Target, a bacterial acetyl-CoA carboxylase biotin carboxyl carrier protein subunit (possibly a single domain of it): MSIEIESPMPGTVQEIFVTVGDRLDADEQIIVLEAMKMEHSIFTPAEGVVTDVLVEEDQKVEARQVLVLLESPE

Starting minibinder, 78 residues: GEEYPPVYVEFNGIPVESEISLEDLIELVKEAEAIYVEGNNIFFAVYDPEYDYVALVRVSKEEGEEVYDRVLEVIKNQ

The two are predicted to dock like this:
């Protein structure tokens, strides 16, 4: 099952903790965004294997922009 | 080193765990569009002109009493 992890807010990608092939648990940190002098932690809502990382460091993102794709285990 | 507890920033009702230095948090509080204190939470709205949106920031006493008390003091002195 493919899961799209969307940004909950606009911001600039400060750090990416995952790469294609990583297996994640639910609530694992994947990305840090910067906005308003704050660092905002983005967590995966579900377990799965990373199939794509669609953003890069220093990239500006909008709310609801897809950041990472997961393949959920079955 | 020193660690500060997270604050939570809400966008469209979705809380995001966020980190900020105490100095920067105090500056955000001073720039807030609106401030509301309810129980053990301080809420303040901050406008971000770069992205043209208003964020709601929550500072929780339960998450960090020292930071909560410092922010509350700033509010009372404004």
């Amino acid at each position: 099952m493919s899961i799209e992890i969307e940004s909950p807010m606009p911001g600039t990608v400060q750090e990416i903790f995952v790469t294609v092939g990583d297996r994640l648990d639910a609530d694992e940190q994947i990305i840090v965004l910067e906005a308003m002098k704050m660092e905002h932690s983005i967590f995966t809502p579900a377990e799965g294997v990373v199939t794509d990382v669609l953003v890069e460091e220093d990239q500006k993102v909008e709310a609801r922009q897809v950041l990472v794709l997961l393949e959920s285990p079955e | 080193g020193e660690e500060y507890p997270p604050v939570y920033v809400e966008f469209n009702g979705i809380p995001v765990e966020s980190e900020i230095s105490l100095e920067d948090l105090i500056e955000l509080v001073k720039e807030a569009e609106a401030i509301y204190v309810e129980g053990n939470n301080i809420f303040f709205a901050v406008y971000d002109p770069e992205y043209d949106y208003v964020a709601l920031v929550r500072v929780s006493k339960e998450e960090g009493e020292e930071v909560y008390d410092r922010v509350l003091e700033v509010i009372k002195n404004q």

All structures and binding outcomes described here are computed predictions, not measurements.

## Candidate 1

With S18G+D48R in place, predicted binding falls sharply. In the starting design, binder S18 on strand 2 hydrogen-bonds to target H40 and lies against target M38, while binder D48 on strand 4 touches target M36. Glycine removes the hydroxyl and arginine reverses a charge, but the variant cannot be placed reliably, and either swap could be responsible.

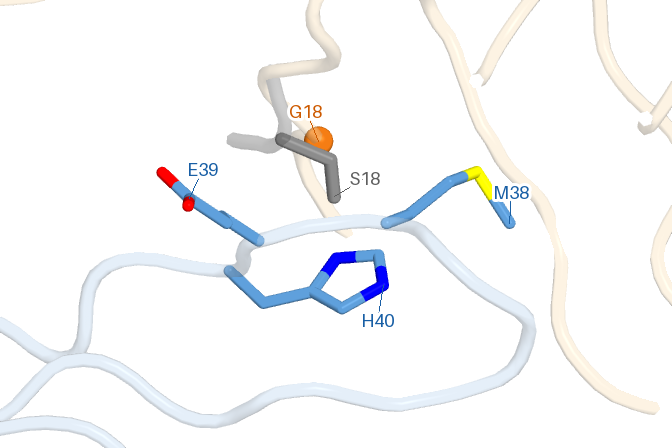
S18G beside target M38, E39 and H40, with the old side chain in gray, the new in orange and target residues in blue. These views use one predicted model apiece and draw its polar contacts as dashes; the text follows the consensus of the predictions, so the two can differ.

## Candidate 2

For S18K+D48W, the prediction is greatly reduced binding. Both swaps put large side chains where small ones met the target, and no dependable pose emerges. Crowding near target H40 or M36 is a plausible cause.

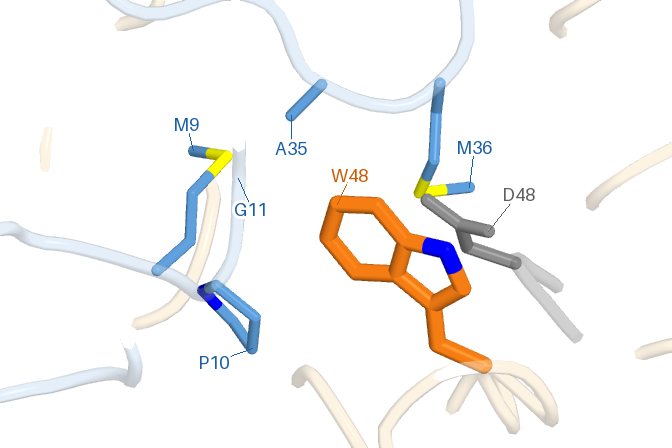
D48W with target M9, P10, G11, A35 and M36.

## Candidate 3

The binder with E19P+V57F is predicted to be far weaker than the baseline. Binder E19 shares a backbone hydrogen bond with target E39, a strand pairing that proline, lacking an amide hydrogen, may disrupt. Binder V57 only grazes target M38, and phenylalanine adds bulk there. The variant's placement is uncertain, and the two effects cannot be separated.

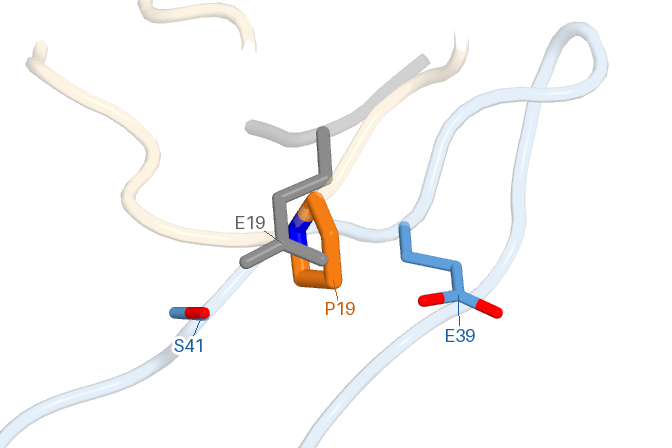
E19P, laid onto the earlier design's pose, with target E39 and S41.

## Candidate 4

E19R+N77A improves predicted binding over the baseline. Binder R19 keeps the backbone hydrogen bond to target E39 while removing a negative charge from beside that glutamate. Binder position 77, on helix 2, makes no lasting target contact before or after. Relief of repulsion is the likelier explanation, although this pair does not isolate it. Both swaps are carried forward.

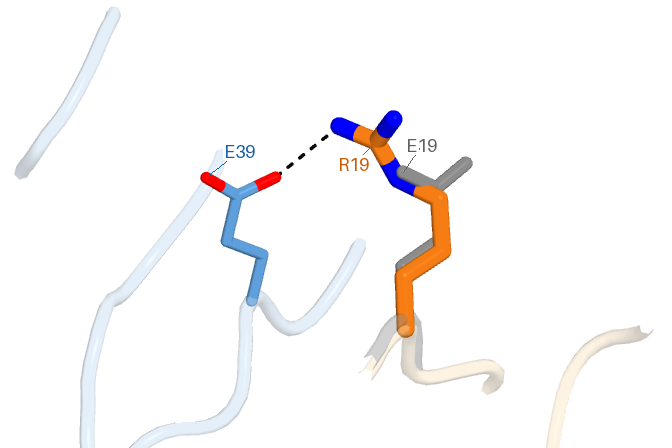
E19R beside target E39.

## Candidate 5

Against the target, S18R+E27Q makes for a far worse predicted binder. Arginine replaces the small serine bonded to target H40, and glutamine removes the charge with which binder E27 forms a salt bridge to target K37. Either may matter, as the model finds no convincing arrangement for the complex.

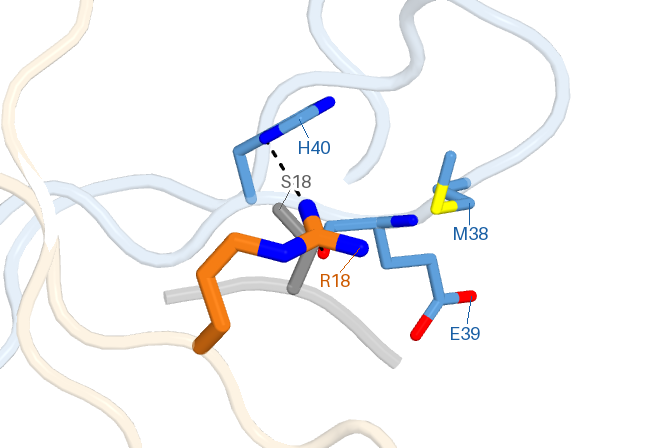
S18R with target M38, E39 and H40.

## Candidate 6

Variant I20V+D48E behaves in the model as an improved binder. Binder V20 still rests on target M38, although binder S18 loses its contact with that methionine. Binder E48 stays against target M36 and adds a hydrogen bond to its backbone, presumably because glutamate reaches farther than aspartate. Their separate contributions are unknown, and both swaps join the baseline.

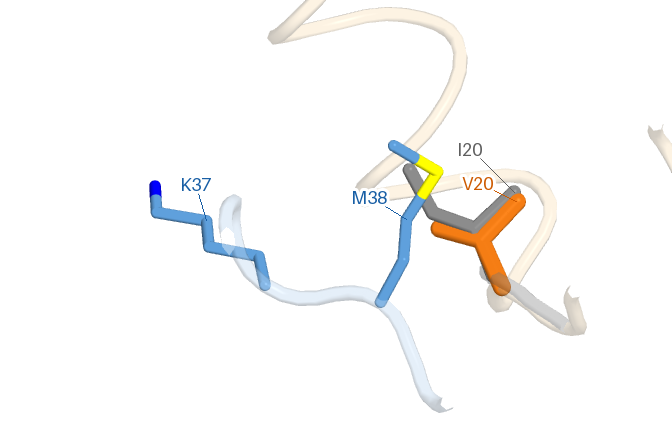
I20V beside target K37 and M38.

## Candidate 7

With D24L+Y51V in place, computed binding drops steeply. In the baseline, binder D24 lies against target K37, and the binder's loop residue Y51 covers target P10. Leucine gives up a negative charge near the lysine, and valine cannot offer proline an aromatic face. Without a trustworthy pose, both explanations remain inferences.

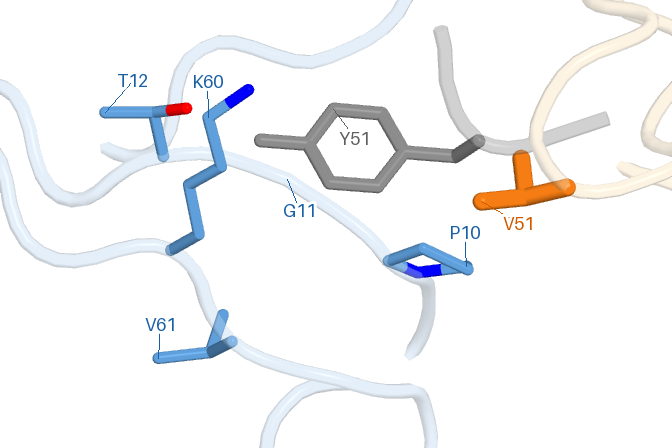
Y51V with target P10, G11, T12, K60 and V61.

## Candidate 8

For V9A+R19L, the prediction is much weaker binding. Binder V9 on strand 1 sits against target M38 and H40, whereas alanine only brushes these and target M9 and M36. Binder L19 keeps the backbone bond to target E39 but carries no charge. Poorer nonpolar packing, the lost charge or both may account for the decline.

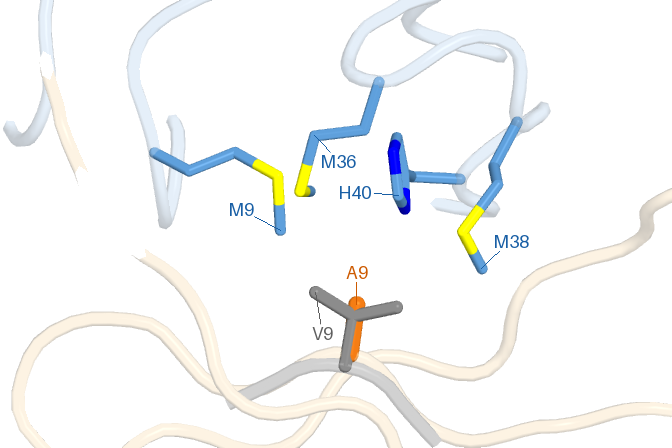
V9A with target M9, M36, M38 and H40.

## Candidate 9

The binder with P5V is predicted to be stronger than the baseline. Neither residue at this strand 1 position touches the target consistently. Elsewhere, however, binder Y4 and R19 come to rest against target E39, and R19 forms a salt bridge with it. Valine suits a strand better than proline does, so the benefit may arise indirectly through backbone geometry. The swap is retained.

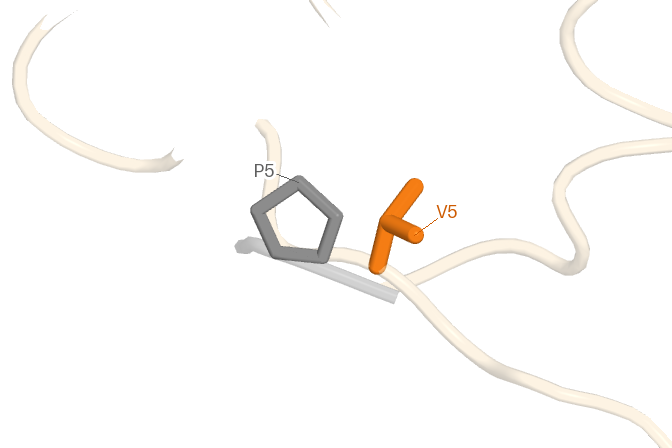
P5V, with no target residue close enough to be drawn.

## Candidate 10

R19E weakens predicted binding relative to the baseline. The backbone bond to target E39 survives, but the salt bridge gives way to two neighbouring negative charges, and binder Y4 also loses contact with E39. This single reversal supports the inference that charge at binder position 19 matters.

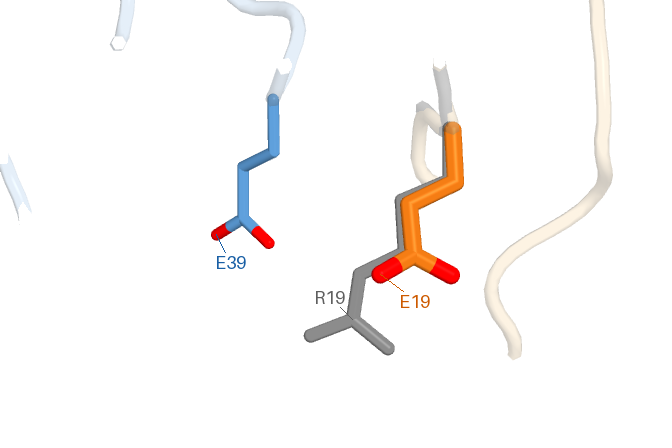
R19E beside target E39.

## Candidate 11

Against the target, F11M+A55R makes for a much poorer modelled binder. Binder F11 spans target M9, P10 and A63, of which methionine keeps only M9. Binder A55 fits against target M36, whereas arginine merely skims target A35 and H40. Backbone hydrogen bonds with target M36 and T12, made by binder E48 and Y51, also disappear, as does binder E17's contact with target F43. Both swaps plausibly disturb the nonpolar fit.

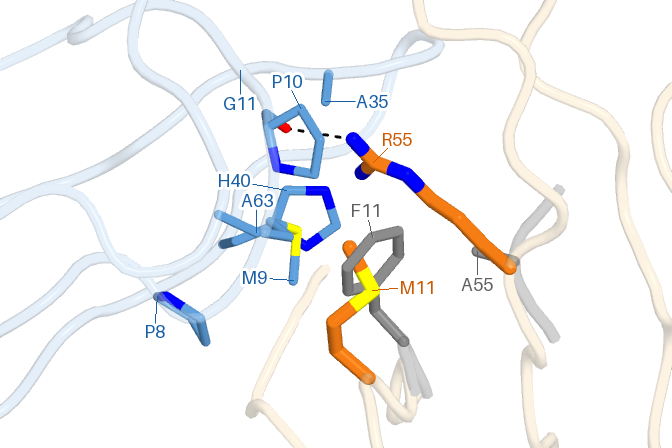
F11M+A55R with target P8, M9, P10, G11, A35, H40 and A63.

## Candidate 12

Variant P6K+L28H is computed to be an improved binder. On helix 1, binder H28 preserves leucine's contact with target M38 and adds a hydrogen bond to the backbone of target M36. Binder position 6 has no steady partner on the target either way. The new bond may outweigh the lost contacts of binder Y4 with target E39 and binder V9 with target M38, though removing proline could also help. Both swaps enter the baseline.

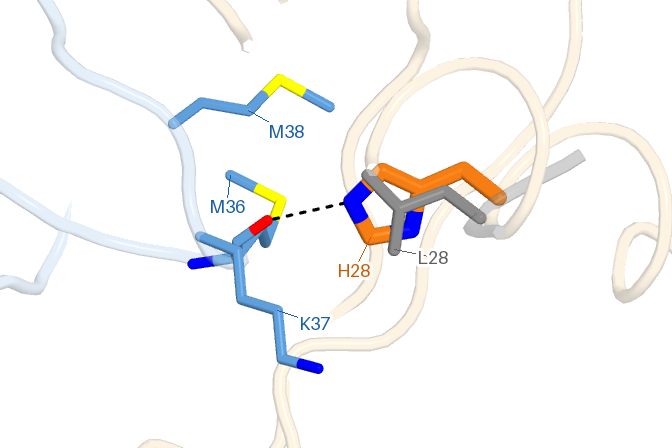
L28H with target M36, K37 and M38.

## Candidate 13

With S18H in place, predicted binding falls far below the baseline. Histidine touches target M9, M38, E39 and H40 but lacks serine's hydrogen bond to H40. Binder V9 leaves target H40, binder Y51 leaves target K60, and binder Y53 loses its hydrogen bond to the backbone of target P10. The larger ring appears to gain local contacts at the expense of the overall fit.

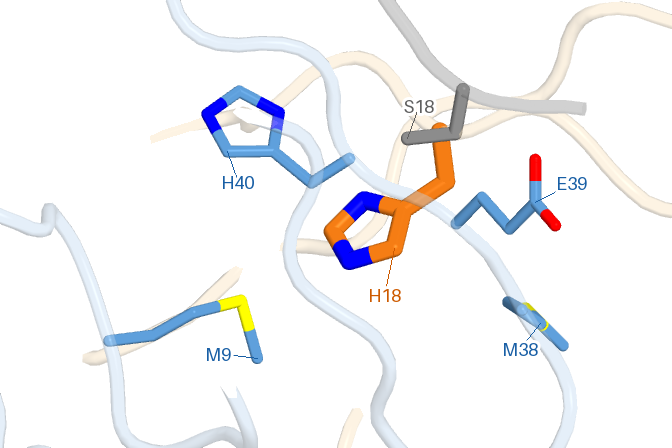
S18H with target M9, M38, E39 and H40.

## Candidate 14

For S18M, the prediction is a large loss of binding. Methionine meets target M9 and H40 without the hydrogen bond, and the binder shifts. Binder V9 and V16 separate from target H40, and V16 from target M9. Binder Y4 gains a hydrogen bond to target E39, but binder E2 brings a like charge near it. The space at position 18 seems too tight even for a flexible long side chain.

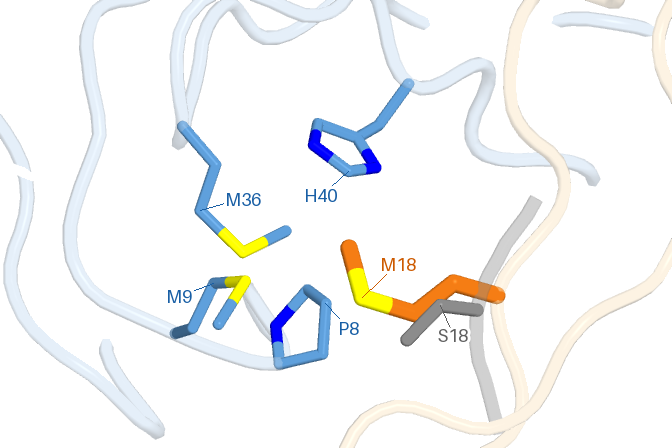
S18M, with the old binder laid onto the new pose, beside target P8, M9, M36 and H40.

## Candidate 15

The binder with F11I+V16E is expected to be much weaker than the baseline. Binder I11 scarcely reaches target M9 and P10. Binder E16 keeps target P8 and forms a salt bridge with target R64, but gives up valine's contacts with target M9 and H40. The binder moves, and its E17 loses both the backbone bond to target S41 and contact with target F43. The new ion pair apparently cannot replace the lost packing and strand pairing.

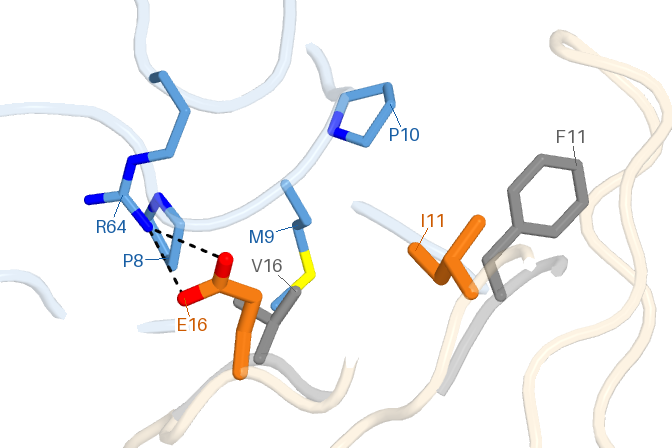
F11I+V16E, with the old binder laid onto the new pose, beside target P8, M9, P10 and R64.

## Candidate 16

R19N+E48L lowers computed binding relative to the baseline. Binder N19 retains only the backbone bond to target E39, losing the salt bridge and packing. Binder L48 still touches target M36 but cannot hydrogen-bond through its side chain. Binder H28 gains contact with M36, while binder Y51 loses target G11 and K60. The missing polar interactions probably contribute, in unknown proportions.

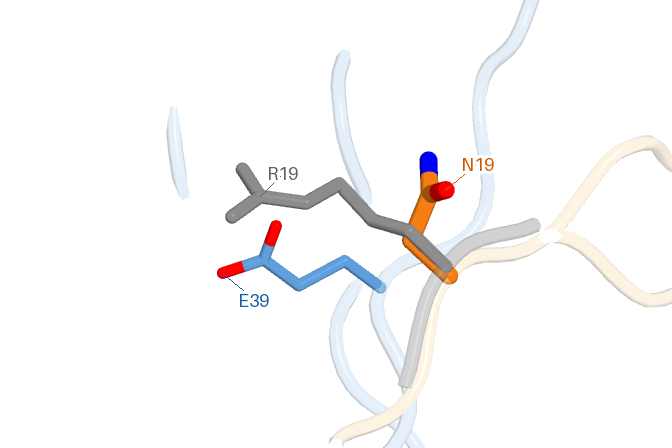
R19N beside target E39.

## Candidate 17

Against the target, E50I makes for an essentially unchanged predicted binder. The salt bridge from binder E50 to target K60 disappears, and isoleucine finds no stable contact. This loop ion pair therefore seems to contribute little, as is common when water competes for charged groups. The baseline keeps E50.

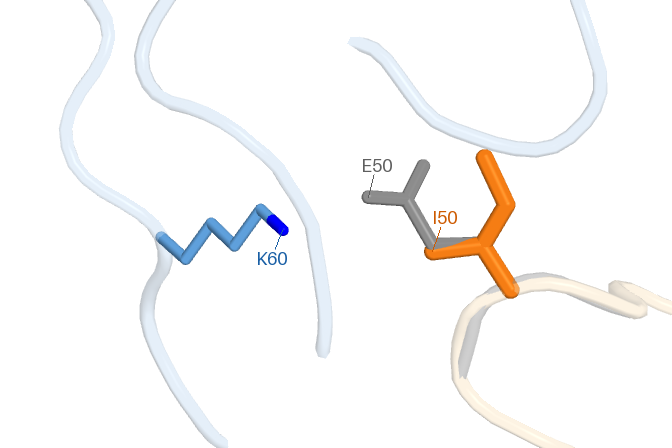
E50I beside target K60.

## Candidate 18

Variant S18K+E50Q is modelled as a severely compromised binder. No reliable pose is available to explain why. Because losing the charge at binder position 50 is tolerated in E50I, while S18H and S18M are each very costly alone, the lysine facing target H40 is the more probable cause.

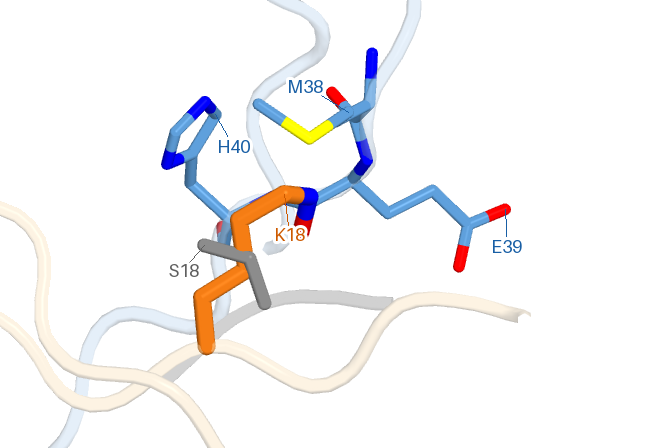
S18K with target M38, E39 and H40.

## Candidate 19

With V16E+R19M in place, predicted binding declines steeply. Glutamate introduces charge where binder V16 nestles among target P8, M9 and H40, and methionine cannot reproduce binder R19's salt bridge to target E39. The complex is too uncertain to show which matters more.

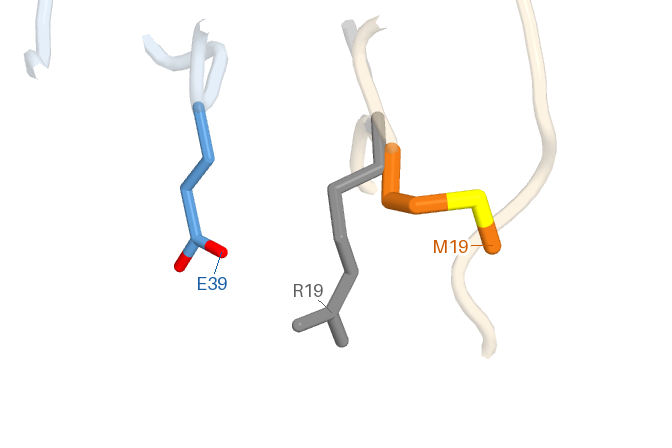
R19M, laid onto the earlier design's pose, beside target E39.

## Final design

The best design is candidate 12, which carries P5V+P6K+E19R+I20V+L28H+D48E+N77A. It is predicted to bind far better than the starting design, with a confidently modelled interface.

Final sequence: GEEYVKVYVEFNGIPVESRVSLEDLIEHVKEAEAIYVEGNNIFFAVYEPEYDYVALVRVSKEEGEEVYDRVLEVIKAQ

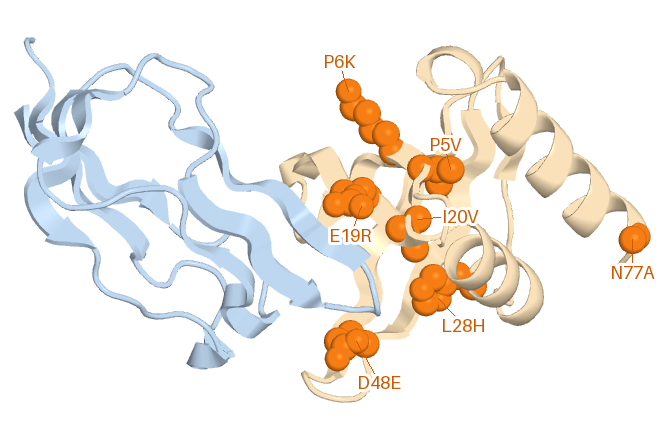
The final complex, with the target in pale blue, the binder in pale orange and side chains that differ from the start as orange spheres.

## What the predictions favor

The predictions favor a binder strand that pairs, through the backbones of positions 17 and 19, with target S41 and E39. Position 18 is best left as serine, small and able to hydrogen-bond to target H40, and position 19 prefers arginine opposite target E39.

Around this strand, the favored binder keeps nonpolar V9, F11 and V16 on the target patch formed by P8, M9, P10 and H40, with binder Y51 and Y53 also covering P10. Compact binder residues V20, V46, A55 and V57 meet target M36 and M38, while binder H28 and E48 hydrogen-bond to the backbone of M36. Most of these preferences rest on paired swaps or on contacts alone. Valine at binder position 5 helps without steady target contact, and the charge at position 50 appears dispensable.

The clearest things to avoid in the binder are bulk at position 18 and negative charge at 19. Paired swaps also caution against glycine at 18, proline at 19, charge at 16 or 55, a smaller residue at 9, and loss of the aromatic rings at 11 and 51.